Recognition of a Halobacteriales dehydratase by a designed nanobody

The target is a dehydratase from the Halobacteriales, and the sequence used here may cover only one domain of it.

Target sequence: MADDPPAPDDVAEGRTFTHTRTFTPADVEQFVEVSGDENPHHVEPDDEGRLVVHGLLTGTLPTKIGGDLGYVARELNYAFHRPVRTGEAVTCEMTVTAVEERADGRRVRTEYVCRDEAGETVLTGDSDGVIFDEG

Starting nanobody: DVQLVESGGGLVQAGGSLRLSCAASGFTDSKRYSYWGRQAPGKGREWVSDISWNGRVTYYASSVKGRFTISRDNAKNTLYLQMNNLKPEDTALYYCVKFARRGGRRGLVWGQGTQVTVSS

Predicted starting complex, target first:
């Protein structure tokens, strides 16, 4: 079941958040239209009717978590380990690795790993950003 | 030029059925997904169903799974949506959608839509 979305007050060093998504052909084709990335493997299905999901579309898994936290990313780093295809469920696990107080909020660093249903790593990365105080 | 023309919408009582059709013309890629989408008044667009070019792979929104069936007839360049056990929340403008080149760029082409209204 989907849990309540994470909130900014949930952020603490060591806390872990998860988000799972199965990308559809419609998702990929919308991303082609928005991004302009028309690489054939994103637009021409394979023999099983699958499209390759853009690396940056998979990268929205951690940014979805960040959005729920009110996170304004200053730096995002991704390593793409293998292609994700439509119909595959991918789970992102994001861990808060550091929280530092600021006059205007908190500086927050994270690490994340995205895995397929078989447990194989598809994406890893880290981020540095800010959760601003409500003014 | 590419064109998508939907038909088969109308007014139906809850529990009823409708079959939507979409005539496609001018598309040159034979191995592309086709889609049905919908938009209820005052709401954003919602994807309803996807189908592969050969009809073998389909996807459905959870709200319609088990009630709606997408299909296609490639000889007629026609996409279908069989809608059974219709509910008032299915009331929407229904669009046929397909990815195509348009004006030198690839992108999604949406038809003008066909209205489905489900009365309680």
């Amino acid at each position: 079941m989907a849990d309540d979305p994470p909130a900014p007050d949930d952020v603490a060093e060591g806390r872990t958040f998860t988000h799972t998504r199965t990308f559809t052909p419609a998702d990929v084709e919308q991303f082609v239209e928005v991004s302009g990335d028309e690489n054939p493997h994103h637009v021409e299905p394979d023999d099983e009717g699958r499209l390759v999901v853009h690396g940056l579309l998979t990268g929205t898994l951690p940014t979805k978590i960040g959005g729920d936290l009110g996170y304004v990313a200053r730096e995002l780093n991704y390593a793409f380990h293998r292609p994700v295809r439509t119909g595959e469920a991918v789970t992102c696990e994001m861990t808060v690795t550091a929280v530092e107080e600021r006059a205007d909020g908190r500086r927050v660093r994270t690490e994340y790993v995205c895995r397929d249903e078989a447990g194989e790593t598809v994406l890893t990365g880290d981020s540095d950003g800010v959760i601003f105080d409500e003014g | 030029d590419v064109q998508l023309v939907e038909s088969g919408g109308g007014l139906v009582q809850a529990g009823g059925s409708l079959r939507l059709s979409c005539a496609a013309s001018g598309f040159t890629d034979s191995k592309r997904y086709s889609y049905w989408g919908r938009q209820a008044p005052g709401k954003g667009r919602e994807w309803v169903s996807d189908i592969s070019w050969n009809g073998r792979v389909t996807y459905y929104a959870s709200s319609v799974k088990g009630r709606f069936t997408i299909s296609r007839d490639n000889a007629k360049n026609t996409l279908y949506l069989q809608m059974n056990n219709l509910k008032p929340e299915d009331t929407a403008l229904y669009y046929c959608v397909k990815f195509a080149r348009r004006g030198g760029r690839r992108g999604l082409v949406w038809g003008q839509g066909t209205q489905v209204t489900v009365s309680s």

The site combines helical and loop residues and is rich in glutamate. The target's helices supply Pro25, Ala26, Glu29, Gln30, Glu33 and Val43, and its loops add Thr24, Glu38, Glu44, Pro45, Glu48, Gly49, Leu51, Thr86 and Gly87. Each chain is numbered sequentially, without an antibody numbering scheme. Binding has not been measured; all structures and effects described here are computed predictions.

In the starting nanobody, Arg32 of CDR1 forms a salt bridge with target Glu29 and lies against Val43, hydrogen bonding to its backbone. Nanobody Tyr33, Tyr35 and Tyr59 gather around target Pro25, while framework Trp47 covers target Ala26 and Gln30. Each design is made from, and compared with, the best one so far, called the reference. The starting nanobody is the first reference.

The mutation R106I gives a predicted loss of affinity. Arg106, in CDR3, rests against target Glu38 and forms a salt bridge with it. With isoleucine there, the nanobody cannot be placed reliably on the target. A short, branched hydrocarbon offers nothing to a carboxylate, so the missing charge is a likely cause.

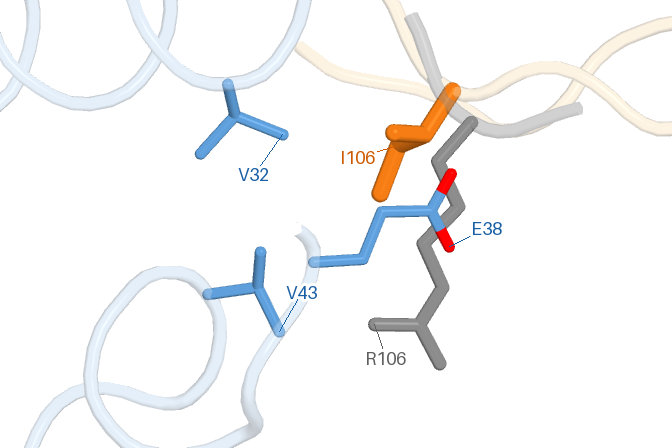
The R106I mutation beside target Val32, Glu38 and Val43, with the old side chain in gray, the new one in orange and target residues in blue. The close-ups each come from a single predicted structure, whose polar contacts are dashed; only those that persist from model to model count as bonds in the text.

With A100G, predicted affinity increases greatly. Neither alanine nor glycine at this CDR3 position keeps a contact with the target, but the interface changes elsewhere. Nanobody Arg32 gains a salt bridge with target Glu38, Tyr35 gains a hydrogen bond to the backbone of target Pro25, and Tyr33 trades its packing against target Gly49 for Leu51. The effect appears indirect: glycine has no methyl group and allows more backbone conformations, which may help the neighbouring loops settle. This design becomes the reference.

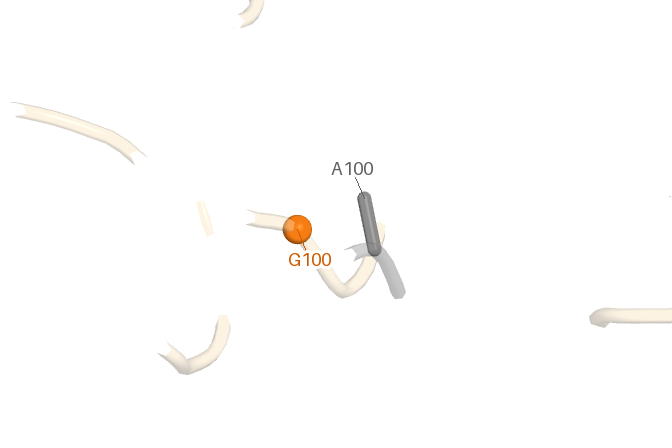
The A100G mutation, with no target residue near enough to be drawn.

D50W brings a large predicted loss. Asp50, in CDR2, hydrogen bonds to the backbone of target Ala26, a role suited to a small carboxylate. The tryptophan variant has no dependable binding geometry. The indole cannot accept that bond and is probably too bulky to sit so near the target's main chain.

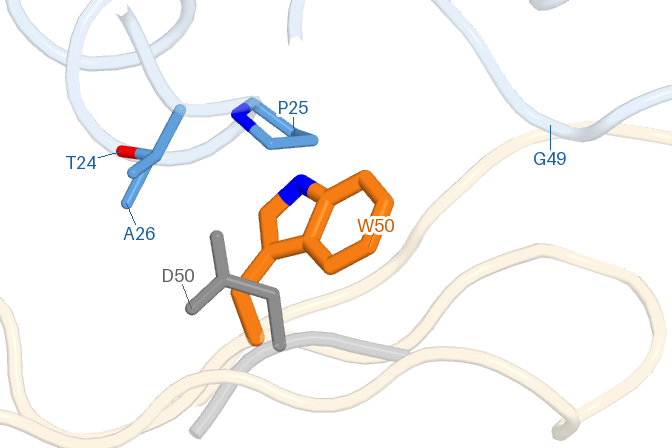
The D50W mutation with target Thr24, Pro25, Ala26 and Gly49.

K31R+W53P brings a predicted gain. In CDR1, Lys31 only grazes target Val43 and Pro45, whereas Arg31 lies along target Glu44 and forms a salt bridge with it. In CDR2, Pro53 sits against target Pro45, as the tryptophan does before it. Nanobody Asp50 also gains packing against target Pro25, while Tyr35 loses its hydrogen bond to that residue's backbone and Phe99 draws back from target Glu29 and Val32. The longer reach of arginine is a plausible source of the gain, but neither mutation is tested alone, so the credit belongs to the pair. Both are carried forward with A100G in the new reference.

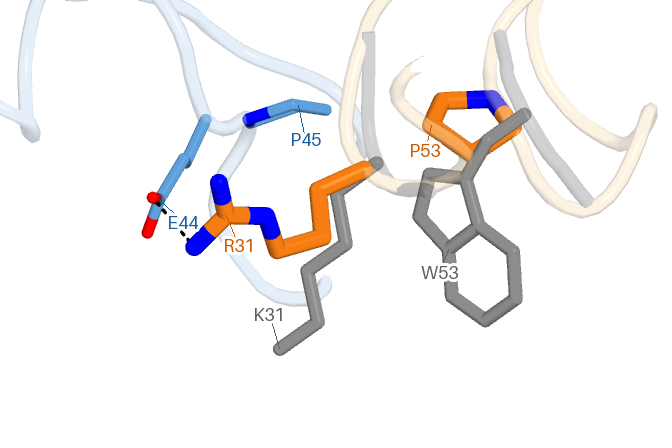
The K31R+W53P mutations with target Glu44 and Pro45.

Predicted affinity decreases sharply with Y33R+L108F. In the reference, Tyr33 of CDR1 lies against target Pro25 and Pro45 and hydrogen bonds to the backbone of Gly49, while Leu108 of CDR3 touches target Glu29. The variant yields no trustworthy complex. Aromatic rings pair well with proline rings, and arginine may be a poor substitute, but crowding by the phenylalanine could also contribute.

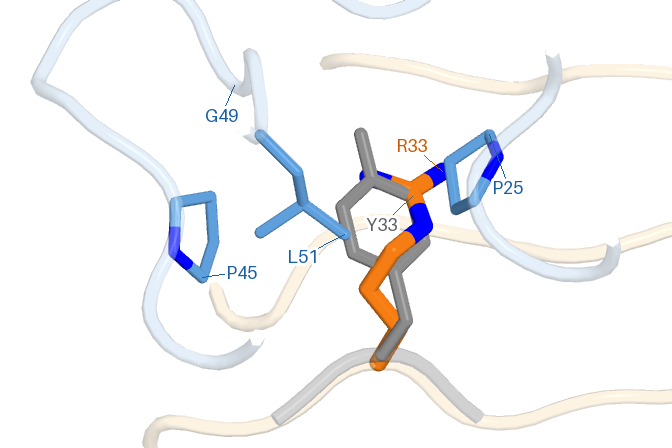
Y33R, with the variant laid onto the reference pose, beside target Pro25, Pro45, Gly49 and Leu51.

For D50A, the result is a predicted loss. Alanine keeps no steady contact, giving up the aspartate's packing against target Pro25 and its bond to the Ala26 backbone. The hydrogen bonds from nanobody Tyr35 to target Glu29 and from nanobody Trp47 to target Gln30 disappear too. Asp50 therefore seems to help align its neighbours, and avoiding bulk at this position is not enough.

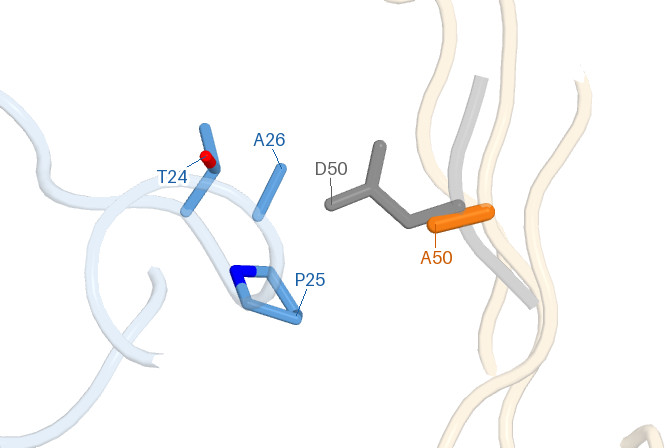
The D50A mutation with target Thr24, Pro25 and Ala26.

Y35E+V57L produces a large predicted loss. Tyr35 of CDR1 spans target Pro25, Ala26 and Glu29 and hydrogen bonds to the glutamate, and Val57 of CDR2 rests on target Gly49. No reliable placement emerges for the variant. A carboxylate at position 35 would remove the ring and could repel target Glu29, although its effect cannot be separated from that of the larger leucine.

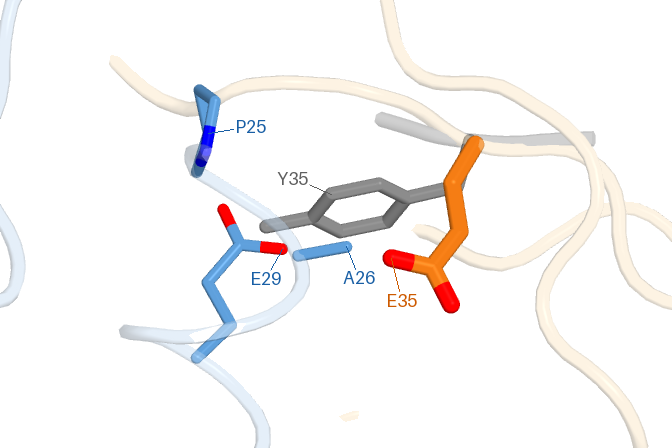
The Y35E mutation with target Pro25, Ala26 and Glu29.

At the same positions, Y35L+V57K also decreases predicted affinity greatly. The binding geometry is again uncertain. Leucine is hydrophobic but lacks the flat face and the hydroxyl that Tyr35 presents to the target helix, and lysine puts a long, charged chain where valine meets target Gly49. Either change, or both, may be responsible.

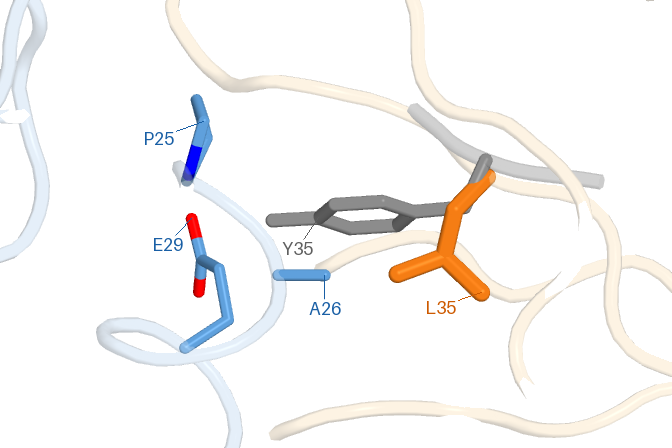
The Y35L mutation with target Pro25, Ala26 and Glu29.

With R106H, predicted affinity decreases. The arginine's salt bridge to target Glu38 is lost, and histidine makes no lasting contact in its place. Histidine is shorter and mostly uncharged at neutral pH, so this result, like that for isoleucine, suggests a need for reach or positive charge.

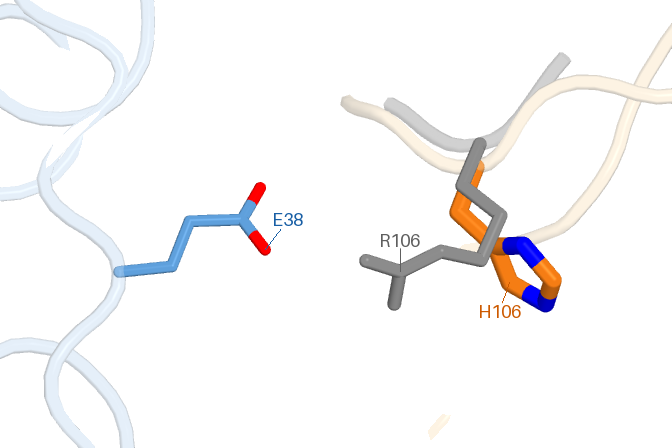
The R106H mutation with target Glu38.

A large predicted loss follows from P53Y. Tyrosine still meets target Pro45, as the proline does, but the nanobody shifts on the target and its Asp50 no longer packs against target Pro25. Size alone is a doubtful explanation, since earlier references carry tryptophan here. Proline may hold CDR2 in a shape that suits this reference, though the contacts do not settle the question.

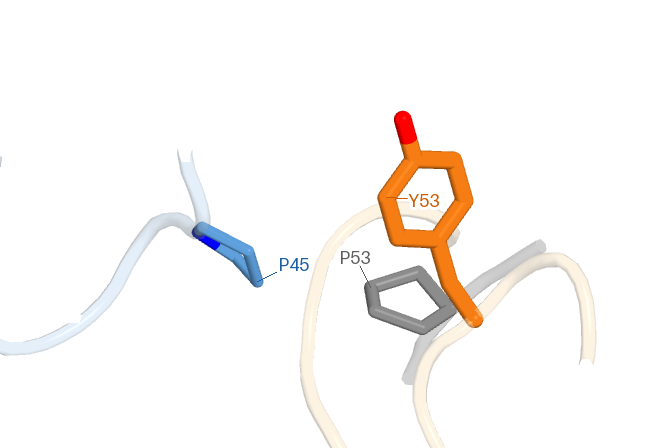
The P53Y mutation with target Pro45.

Under Y35F+F99M, predicted affinity decreases steeply. Phe35 keeps target Ala26 and picks up Gln30, but lacks the tyrosine's contacts with Pro25 and Glu29, including the hydrogen bond. In CDR3, Phe99 only brushes target Glu29 and Glu38, and Met99 only brushes Glu29.

The surrounding contacts rearrange as well. Nanobody Trp47 leaves target Gln30 and gains Thr24, and Arg31 loses its packing against target Glu44. New packing of Asp50 against target Ala26 and a new hydrogen bond from Tyr59 to target Thr86 do not compensate. The Tyr35 hydroxyl may keep the interface in register, but a contribution from F99M cannot be excluded.

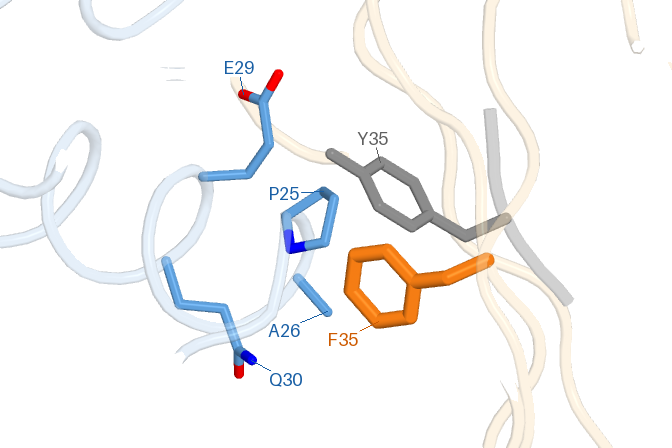
The Y35F mutation with target Pro25, Ala26, Glu29 and Gln30.

The single mutation Y33M causes a large predicted loss. The variant has no well-defined position on the target. Flexible methionine cannot reproduce the tyrosine's hydrogen bond to the backbone of target Gly49, and probably fits Pro25 and Pro45 less well than a ring. Here the loss can be assigned to position 33 alone.

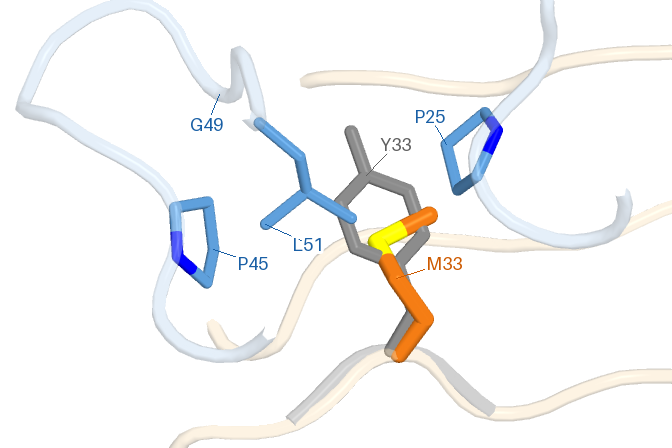
Y33M, with the variant laid onto the reference pose, beside target Pro25, Pro45, Gly49 and Leu51.

R106K leaves predicted affinity essentially unchanged. Lysine holds no steady contact, so the salt bridge with target Glu38 goes without evident cost. Set beside the isoleucine and histidine results, this suggests that positive charge near the acidic surface matters more than a fixed ion pair. The reference keeps its arginine.

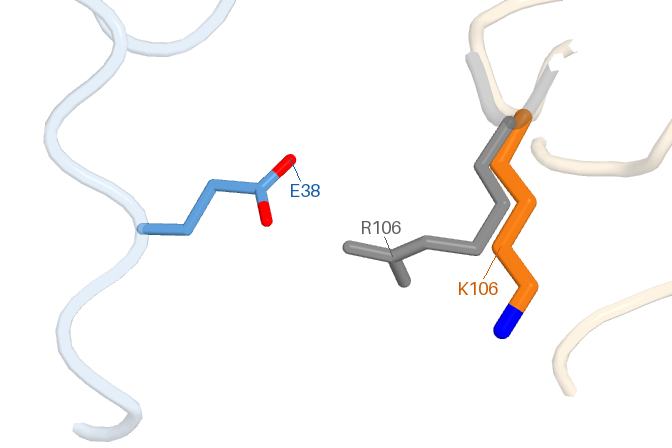
The R106K mutation with target Glu38.

Y59V leads to a large predicted loss. In the reference, Tyr59 of CDR2 lies across target Thr24, Pro25, Thr86 and Gly87 and hydrogen bonds to the backbone of Thr86 and Gly87. The valine variant cannot be positioned with confidence. Valine has no hydroxyl and is probably too short to bridge these separate stretches of the target chain.

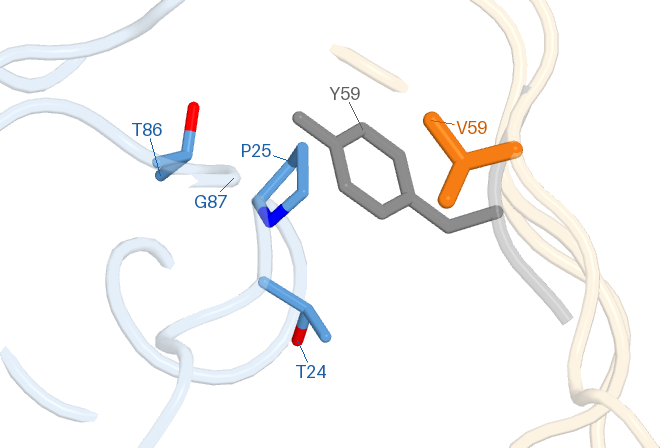
The Y59V mutation with target Thr24, Pro25, Thr86 and Gly87.

Predicted affinity decreases greatly with D50R. The contacts of Asp50 with target Pro25 and the Ala26 backbone give way to an uncertain complex. Although the site is acidic overall, this position seems to need a compact hydrogen bond acceptor, which arginine, tryptophan and alanine all fail to supply.

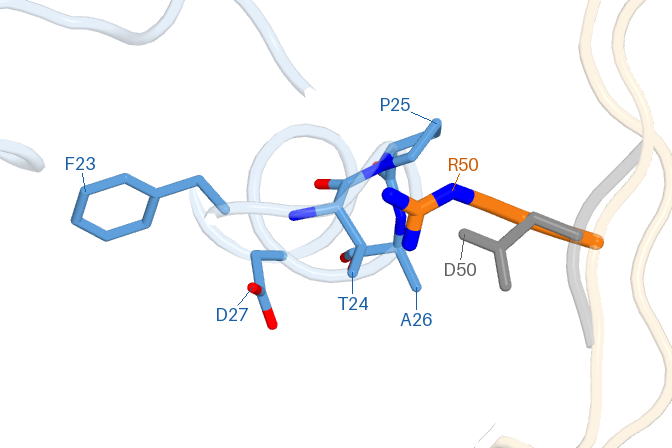
D50R, with the variant laid onto the reference pose, beside target Phe23, Thr24, Pro25, Ala26 and Asp27.

L108N carries a large predicted loss. Leu108 leans on target Glu29 in the reference, and with asparagine no convincing bound arrangement is found. A glutamate has a hydrocarbon stem beneath its charged tip, and leucine may cover that stem in a way a small polar amide cannot.

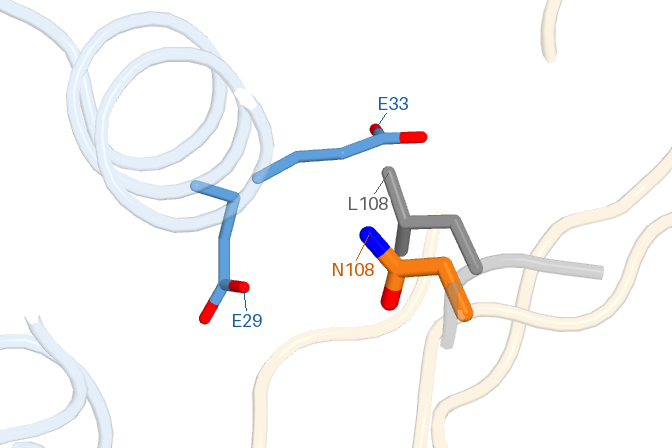
The L108N mutation with target Glu29 and Glu33.

With R31N+Y33S, predicted affinity decreases sharply. Asparagine removes the charge that pairs with target Glu44, and serine removes the ring that meets target Pro25 and Pro45, along with the reach to the Gly49 backbone. The variant's placement is unresolved. The result agrees with the other replacements of Tyr33, but the share of each mutation is unknown.

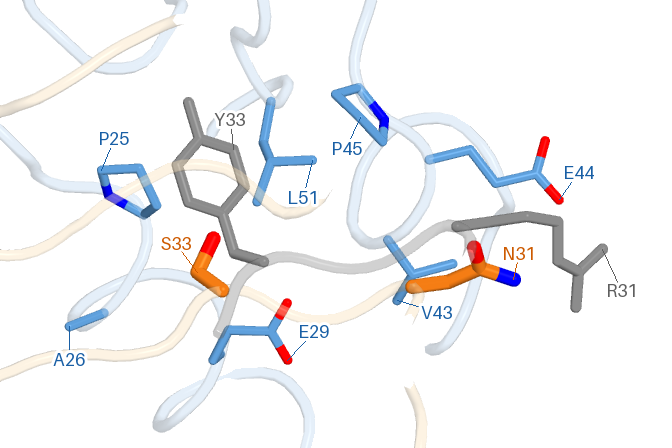
The R31N+Y33S mutations with target Pro25, Ala26, Glu29, Val43, Glu44, Pro45 and Leu51.

The best design of the series is K31R+W53P+A100G. It shows a large predicted gain over the starting nanobody, and its interface is modelled with moderate confidence.

Final nanobody: DVQLVESGGGLVQAGGSLRLSCAASGFTDSRRYSYWGRQAPGKGREWVSDISPNGRVTYYASSVKGRFTISRDNAKNTLYLQMNNLKPEDTALYYCVKFGRRGGRRGLVWGQGTQVTVSS

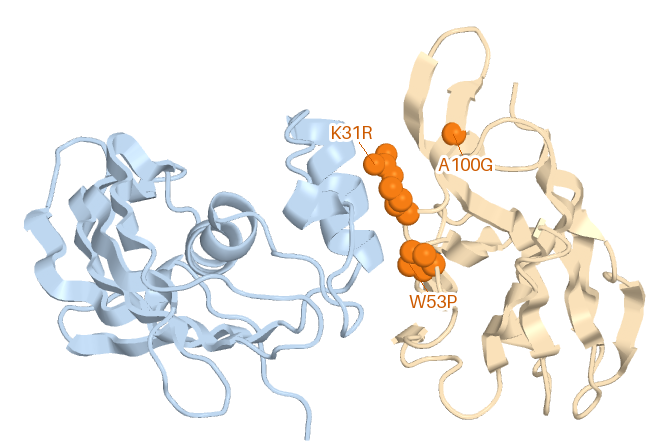
The whole final complex, with the target in pale blue, the nanobody in pale orange and the side chains that differ from the start as orange spheres.

Against this target, the predictions favor a binder that surrounds target Pro25 with tyrosines at positions 33, 35 and 59, each combining ring packing with hydrogen bonding. Single mutations support Tyr33 and Tyr59, whereas the evidence for Tyr35 comes from paired ones. Beside them, the favored design has a compact acceptor, Asp50, at the backbone of target Ala26, and a nonpolar Leu108 against target Glu29. Nanobody Trp47 and Arg32 also carry the modelled interface, though neither is varied.

Around this core, the predictions favor positive side chains facing the target's glutamates: arginine or lysine at position 106 near Glu38, and Arg31 near Glu44, the latter in combination with Pro53. They also favor glycine over alanine at position 100, despite its lack of direct contact. They disfavor replacing the tyrosines, removing the charge at 106, and placing tyrosine at 53 or asparagine at 108. At position 50 they disfavor bulky, very small and basic side chains alike, so positive charge appears useful on this acidic site only where the local geometry suits it.